A tyrosine on a strand of Evasin-1, a chemokine-binding protein of the tick Rhipicephalus sanguineus, lay at the heart of the site addressed by this antibody Fv. Beside it were a loop bearing leucine and proline and a short helix bearing two arginines.

Target sequence: EDDEDYGDLGGCPFLVAENKTGYPTIVACKQDCNGTTETAPNGTRCFSIGDEGLRRMTANLPYDCPLGQCSNGDCIPKETYEVCYRRNWRDKKN

Starting design: VH: QVQLVQSGAEVKKPGSSVKVSCKASGYTFTKHFISWVRQAPGQGLEYLGIILPRVQTTNYNEKFKGRVTITADKSTSTAYMELSSLRSEDTAVYYCARDSGDVRTGKNGIDVWGQGTMVTVSS VL: DVVMTQSPLSLPVTLGQPASISCRSSQSVVNRDGYTYLYWFQQRPGQSPRRLIYEGSNRDSGVPDRFSGSGSGTDFTLKISRVEAEDVGVYYCMQSIELPPTFGQGTKLEIK

Predicted structure:
């Protein structure tokens, strides 16, 4: 299978959901990479849907995604929402 | 209890339009999608499109190419589907359905259906 | 569009016996992360459809445990371990891996 997995991008990148114009926002404030856990800086904008939530989205549907801010590796919800989309992973990377 | 109640049956002539309503209750209307699906007599199910009511964002089945319009009125918790340029093959029961957008729980997809609205297109 | 093909289209079953319905898709409905975008619905005579199975194999709330879903890739099966009179109706599979979501033709289950 193809290497469109976000994890293949030279390390341990945070997974993102995109707005209508393609602007990315992370969906979790922590990631694990072979025994190393990386956290996004406190205050980083995030969608509180998690990596599993992103992976379950149907590509190109306009989901109403809860916004939050990262705090010590957790995406803390702020009771606001934006429309977000999953990238179509069936297409080849660019 | 989650419930979707649709407007009544309609008889239409070819070339006209129909607008079907779908009133939701028992849940927070703006937190879930509403999808529309139709079923021609003796036939299977066919997806028309979806709306996210909070912001009115839609996605439509391309087969209907601008003949379908889906809207929502947040103040009345009511979604609408309008199909224009009706043809005899548009005769069907039209369903609205709640379509869960909660990807965290894994129960995404259509879960609760309205009772259906029969639309008959005849000359 | 992804084409969903069900087999059989008509399924007469003796009460108390098992039933099995096949659904095949024209391309995989499992994404590269292993998530399955395959659903089963039941439509009893004169009623709206009801979801039975989501994500290929998970029973929805309130669905009896005699219903089970299985499969992977392009081939999926809905099984009823012991058919009851209330199971009469038409069963549909649906994919949502690509827009538009599409349904199989339906399988009409009848008690013979």

All structures and binding outcomes here came from prediction rather than measurement. Numbering is sequential along each chain, not by an antibody scheme, and binder residues are marked heavy-chain or light-chain.

At the start, heavy-chain F33 and V103 lay against that tyrosine, target Y63. Heavy-chain R54 formed a salt bridge with target D64, light-chain L99 met target N60 and L61, and light-chain Y35 rested on target R55 and R56. Each variant was built on the best design so far, called the parent.

## Variant 1

Heavy-chain G106P + light-chain R32S was predicted to be deleterious. The glycine had grazed target R56, and the arginine had rested on target W89. Proline restricts the backbone and may have distorted CDR-H3, but no reliable pose emerged to show this.

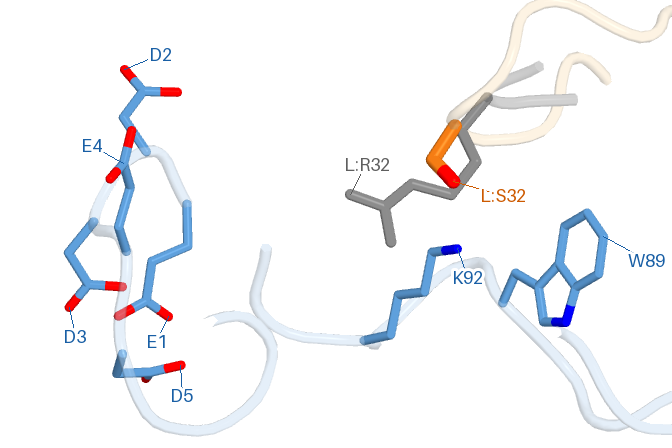
Light-chain R32S near target W89 and K92, with the old side chain gray, the new one orange and target residues blue. In every panel, a dashed line is a polar contact in that particular model; the discussion ignores those that don't recur across predictions.

## Variant 2

Heavy-chain V103T + light-chain R32E was predicted to be neutral and was not kept. Threonine, shaped much like valine, preserved the contacts with target I49, M57 and Y63. Glutamate lay on target W89 as arginine had, suggesting that this contact did not need a positive charge.

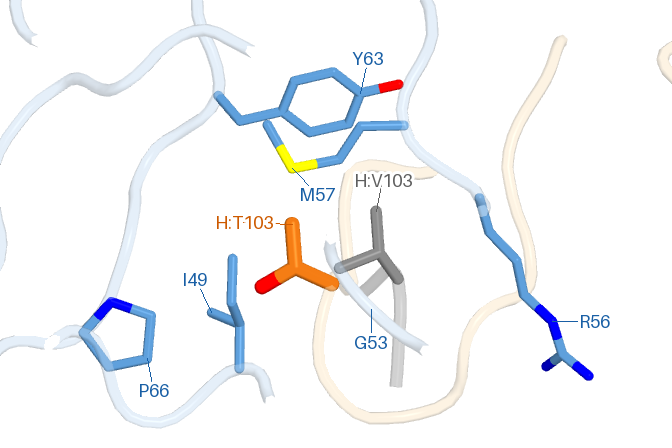
Heavy-chain V103T among target I49, M57 and Y63.

## Variant 3

Heavy-chain L52H + G106Y with light-chain L99V was predicted to bind worse. The leucines had touched target D64 and the N60–L61 loop, respectively. A tyrosine in place of glycine could have caused crowding near target R56, though the new pose was too uncertain to tell.

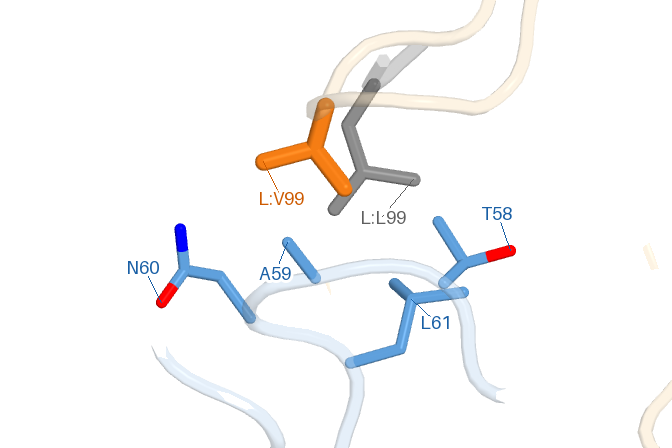
Light-chain L99V beside target N60 and L61.

## Variant 4

Heavy-chain V103T + R104I with light-chain R32D was predicted to be neutral, leaving the parent in place. The binder shifted: heavy-chain T103 made a backbone hydrogen bond with target D64, and I104 lay on target P66, whereas arginine had bonded to target S48. Light-chain D32 gained a salt bridge to target R90, but light-chain Y35 and Y37 lost contacts with target R55. Gains and losses may have cancelled.

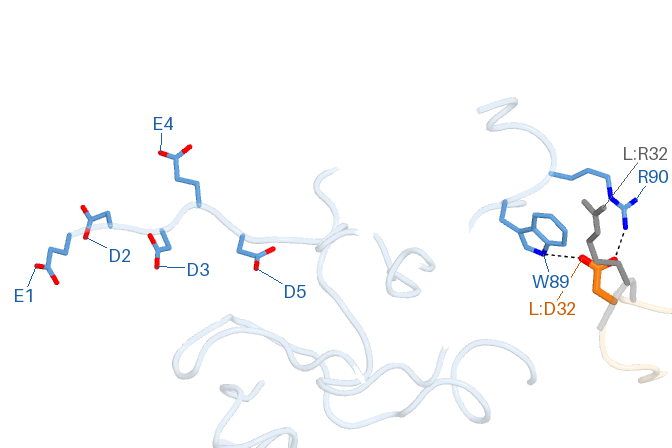
Light-chain R32D near target W89 and R90.

## Variant 5

Heavy-chain T30R + T57W with light-chain N31Q was predicted to bind more weakly. Of the original residues, only heavy-chain T57 had made a substantial contact, with target P62. Tryptophan may have been too bulky there, but the model could not place this variant with confidence.

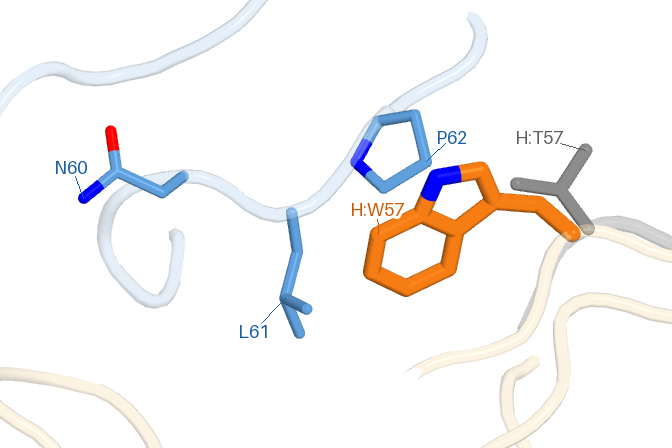
Heavy-chain T57W near target N60, L61 and P62, with the old binder overlaid on the new pose.

## Variant 6

Heavy-chain R104K with light-chain Q27L + L99Y was predicted to be strongly deleterious, and gave no dependable pose. The glutamine had made no lasting contact, and variant 4 had tolerated losing the arginine's bonds to target S48. Suspicion therefore fell on the large tyrosine beside target N60 and L61.

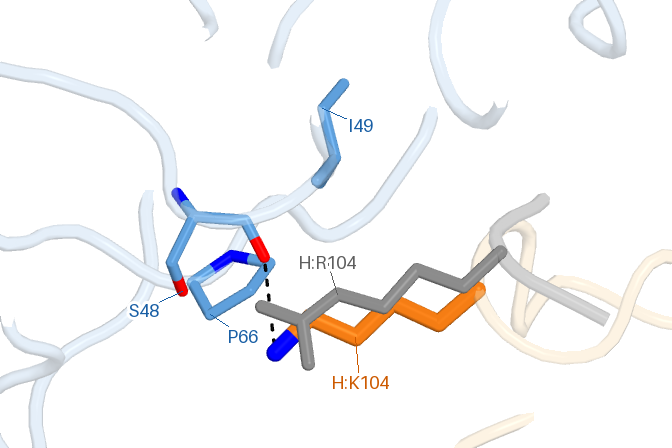
Heavy-chain R104K near target S48, I49 and P66.

## Variant 7

Light-chain R32I + Y35A + L99W was predicted to bind far worse. Alanine removed the ring that had covered target R55 and R56, while tryptophan added bulk at the position facing target L61. Either could have hurt, and the pose remained unresolved.

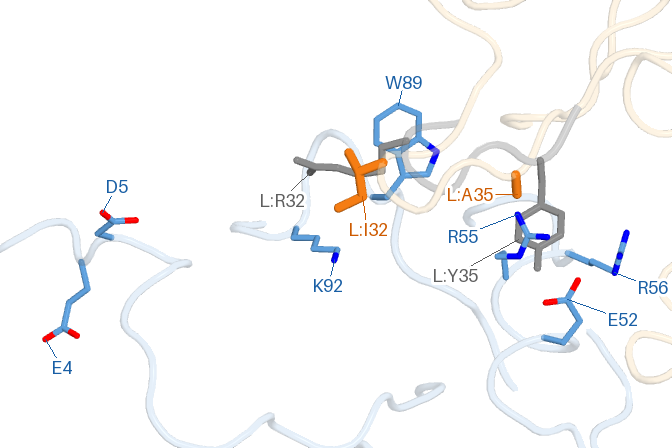
Light-chain R32I + Y35A near target R55, R56 and W89.

## Variant 8

Heavy-chain F33P + light-chain S96N was predicted to bind far more tightly and became the parent. Asparagine kept serine's backbone hydrogen bond to target T58 and added one through its side chain. Proline gave up phenylalanine's contacts with target P62 and Y63, but heavy-chain L52 reached target P62 and V83, and heavy-chain N59 reached target L61. The benefit could have come from the new bond, the repacking or both.

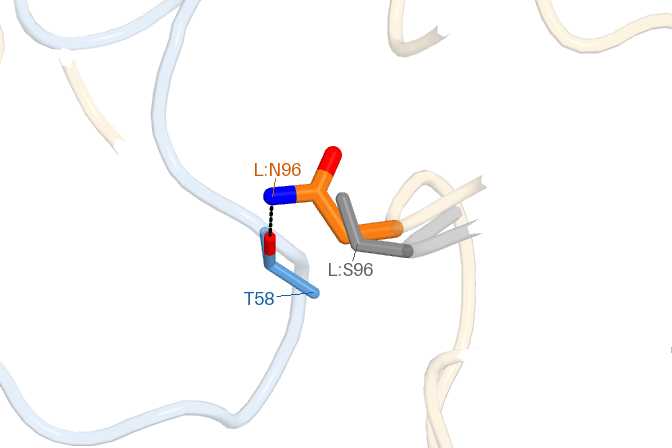
Light-chain S96N beside target T58.

## Variant 9

Heavy-chain R54Y with light-chain D33Q + E55Y was predicted to bind much more weakly than the new parent. The mutations eliminated the salt bridges from heavy-chain R54 to target D64 and from light-chain E55 to target R56, along with an acid beside target R55. Lost charge pairing was a plausible cause, although no trustworthy pose resulted.

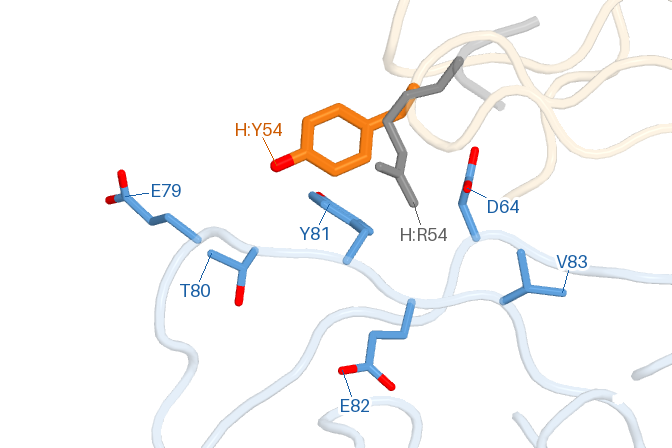
Heavy-chain R54Y near target D64 and Y81.

## Variant 10

Light-chain Y35W + E98D was predicted to be deleterious. Tryptophan still covered target R55 and R56, and aspartate found a new salt bridge to target R90. However, light-chain E55 lost its bridge to target R56, and heavy-chain N59 left target L61. The new peripheral contacts apparently did not compensate.

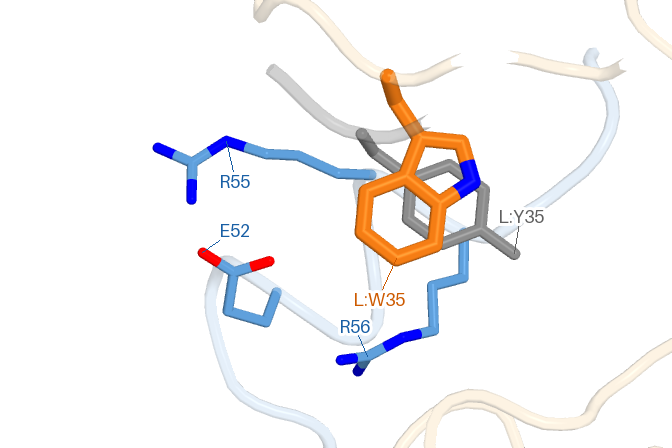
Light-chain Y35W beside target E52, R55 and R56.

## Variant 11

Heavy-chain R54Q + V103T with light-chain E55Q was predicted to bind far worse, with no clear placement on the target. Since the threonine had been tolerated earlier, the likelier cause was that uncharged glutamines could not sustain the salt bridges to target D64 and R56.

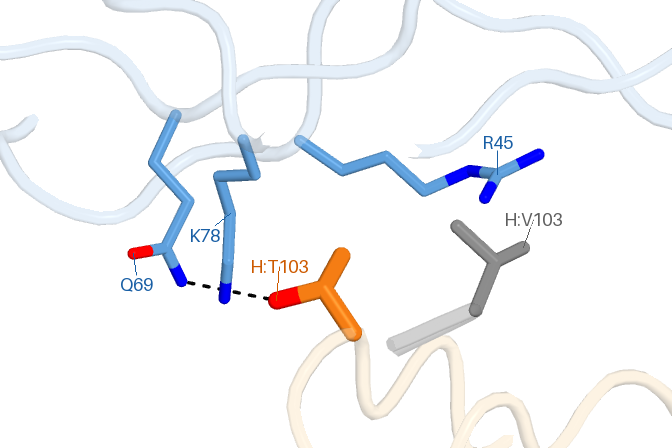
Heavy-chain V103T near target R45, Q69 and K78, with the old binder overlaid on the new pose.

## Variant 12

Light-chain N31W + D33Y + L99D was predicted to bind more weakly. Both new rings lay on target R55, and the aspartate gained a backbone bond with target A59, but heavy-chain V103 lost its contact with target I49 and its bond to target R56. Setting a charge against hydrophobic target L61 may also have been costly.

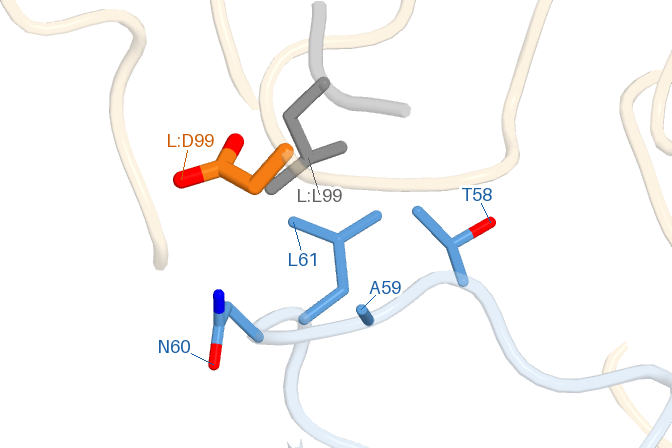
Light-chain L99D beside target A59, N60 and L61.

## Variant 13

Heavy-chain P33K + L52I with light-chain L99I was predicted to be beneficial and was carried forward. Where proline had made no lasting contact, lysine lay along target Y63 and hydrogen-bonded to the backbone of target P62, a good fit for a long carbon chain with a polar tip. Both isoleucines largely preserved the leucines' contacts, and heavy-chain N108 gained a bond to target Y63.

The improvement came despite losing the light-chain E55 salt bridge and the light-chain N96 side-chain bond, so neither appeared indispensable. No single mutation could be credited.

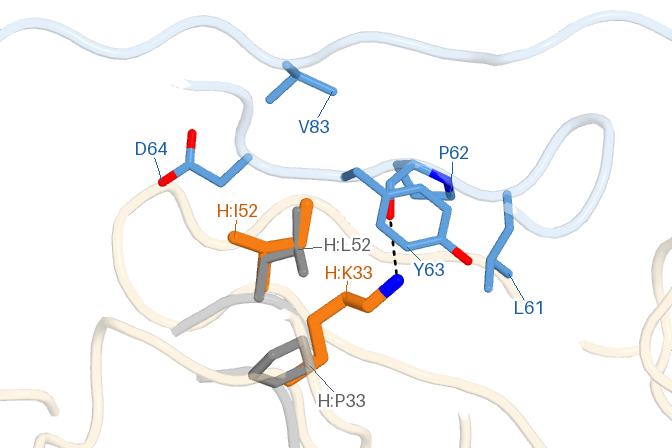
Heavy-chain P33K + L52I beside target P62, Y63, D64 and V83.

## Variant 14

Heavy-chain S100A + V103T with light-chain T36I was predicted to bind slightly better and became the parent. Heavy-chain T103 left target I49 but kept valine's other contacts, and its hydroxyl bonded to the backbone of target G53. Heavy-chain G101 and D102 gained contacts with target D64 and P66, respectively. The alanine only brushed target Y63, and the isoleucine made no stable contact. Earlier variants carrying this threonine had not improved, so any benefit from it probably depended on context.

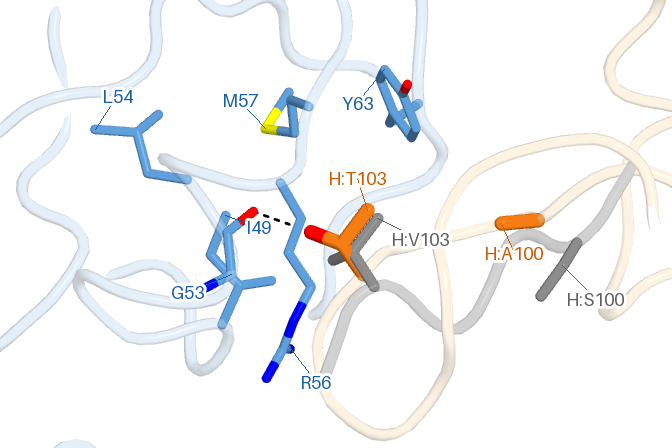
Heavy-chain S100A + V103T among target G53, R56, M57 and Y63.

## Variant 15

Heavy-chain T57V + R104E with light-chain Y37F was predicted to be strongly deleterious. Phenylalanine touched target R56 and M57 but lacked the hydroxyl that had bonded to the backbone of target R55. Glutamate lost most of arginine's packing against target I49 and P66, and valine missed target V83. Any of these losses could have contributed.

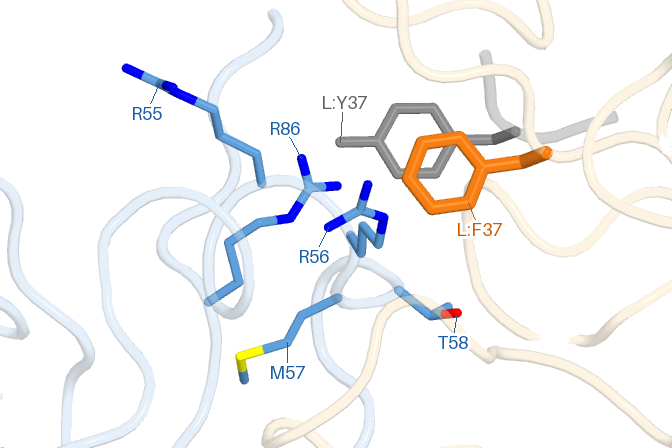
Light-chain Y37F near target R55, R56 and M57.

## Variant 16

Heavy-chain N108D with light-chain R32D + N96H was predicted to bind worse. Heavy-chain N108 had hydrogen-bonded to target R56, T58 and Y63, whereas aspartate, whose side chain normally cannot donate a hydrogen bond, made only glancing contact. This seemed the likeliest cause, since the histidine still bonded to target T58 and light-chain position 32 had no lasting contact before or after.

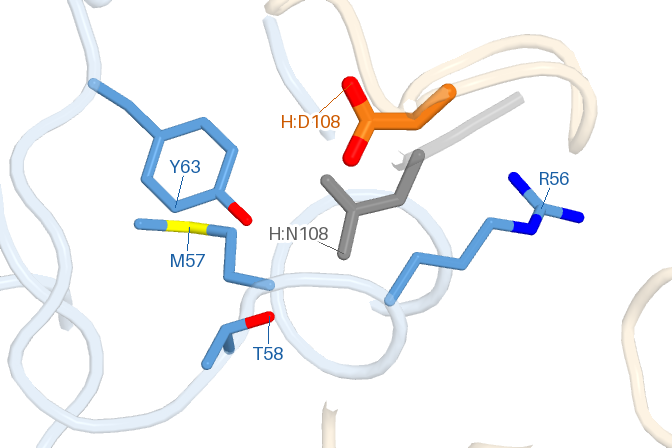
Heavy-chain N108D among target R56, T58 and Y63.

## Variant 17

Heavy-chain K33V + light-chain E55Y was predicted to bind much more weakly. Tyrosine gained hydrogen bonds to target R55 and R56, but the short valine lost lysine's hold on target P62 and Y63. The binder shifted, and heavy-chain G101 and D102 lost their contacts with target D64 and P66. Gains at the helix apparently could not offset losses along the strand.

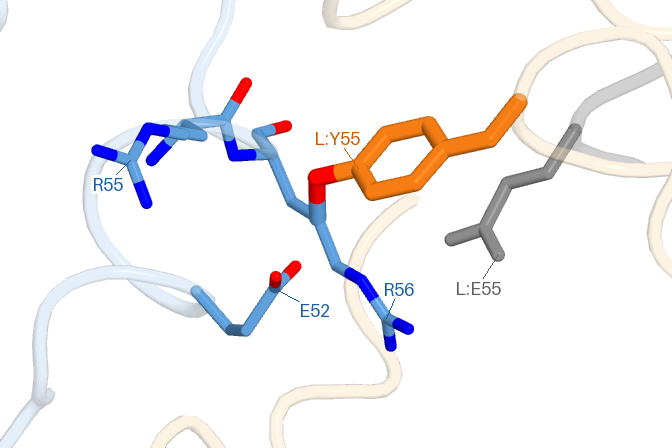
Light-chain E55Y beside target E52, R55 and R56.

## What the predictions favored

Variant 14 was the best design and was predicted to bind far better than the start. It carried heavy-chain F33K + L52I + S100A + V103T and light-chain T36I + S96N + L99I.

Final design: VH: QVQLVQSGAEVKKPGSSVKVSCKASGYTFTKHKISWVRQAPGQGLEYLGIIIPRVQTTNYNEKFKGRVTITADKSTSTAYMELSSLRSEDTAVYYCARDAGDTRTGKNGIDVWGQGTMVTVSS VL: DVVMTQSPLSLPVTLGQPASISCRSSQSVVNRDGYIYLYWFQQRPGQSPRRLIYEGSNRDSGVPDRFSGSGSGTDFTLKISRVEAEDVGVYYCMQNIEIPPTFGQGTKLEIK

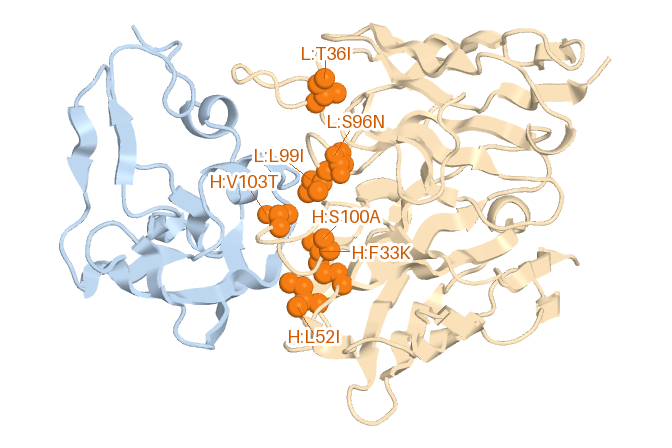
The final complex, with the target pale blue, the binder pale orange and side chains that differ from the start as orange spheres.

Around target Y63, the predictions favored side chains that both packed and donated hydrogen bonds: heavy-chain K33, T103 and N108. Target L61, P62 and V83 suited medium-sized aliphatic residues, namely heavy-chain I50 and I52 and light-chain I99, while light-chain N96 held target T58 through its backbone. Charges were matched by heavy-chain R54 at target D64 and light-chain D33 at target R55, and the helix also took the ring of light-chain Y35 and the hydroxyl of light-chain Y37.

Because mutations always came in groups, the cautions remained inferences. The predictions disfavored aromatic or acidic residues at light-chain position 99, replacement of heavy-chain G106, loss of charge at heavy-chain R54 and light-chain E55, and removal of the hydrogen-bond donors at heavy-chain K33, heavy-chain N108 and light-chain Y37.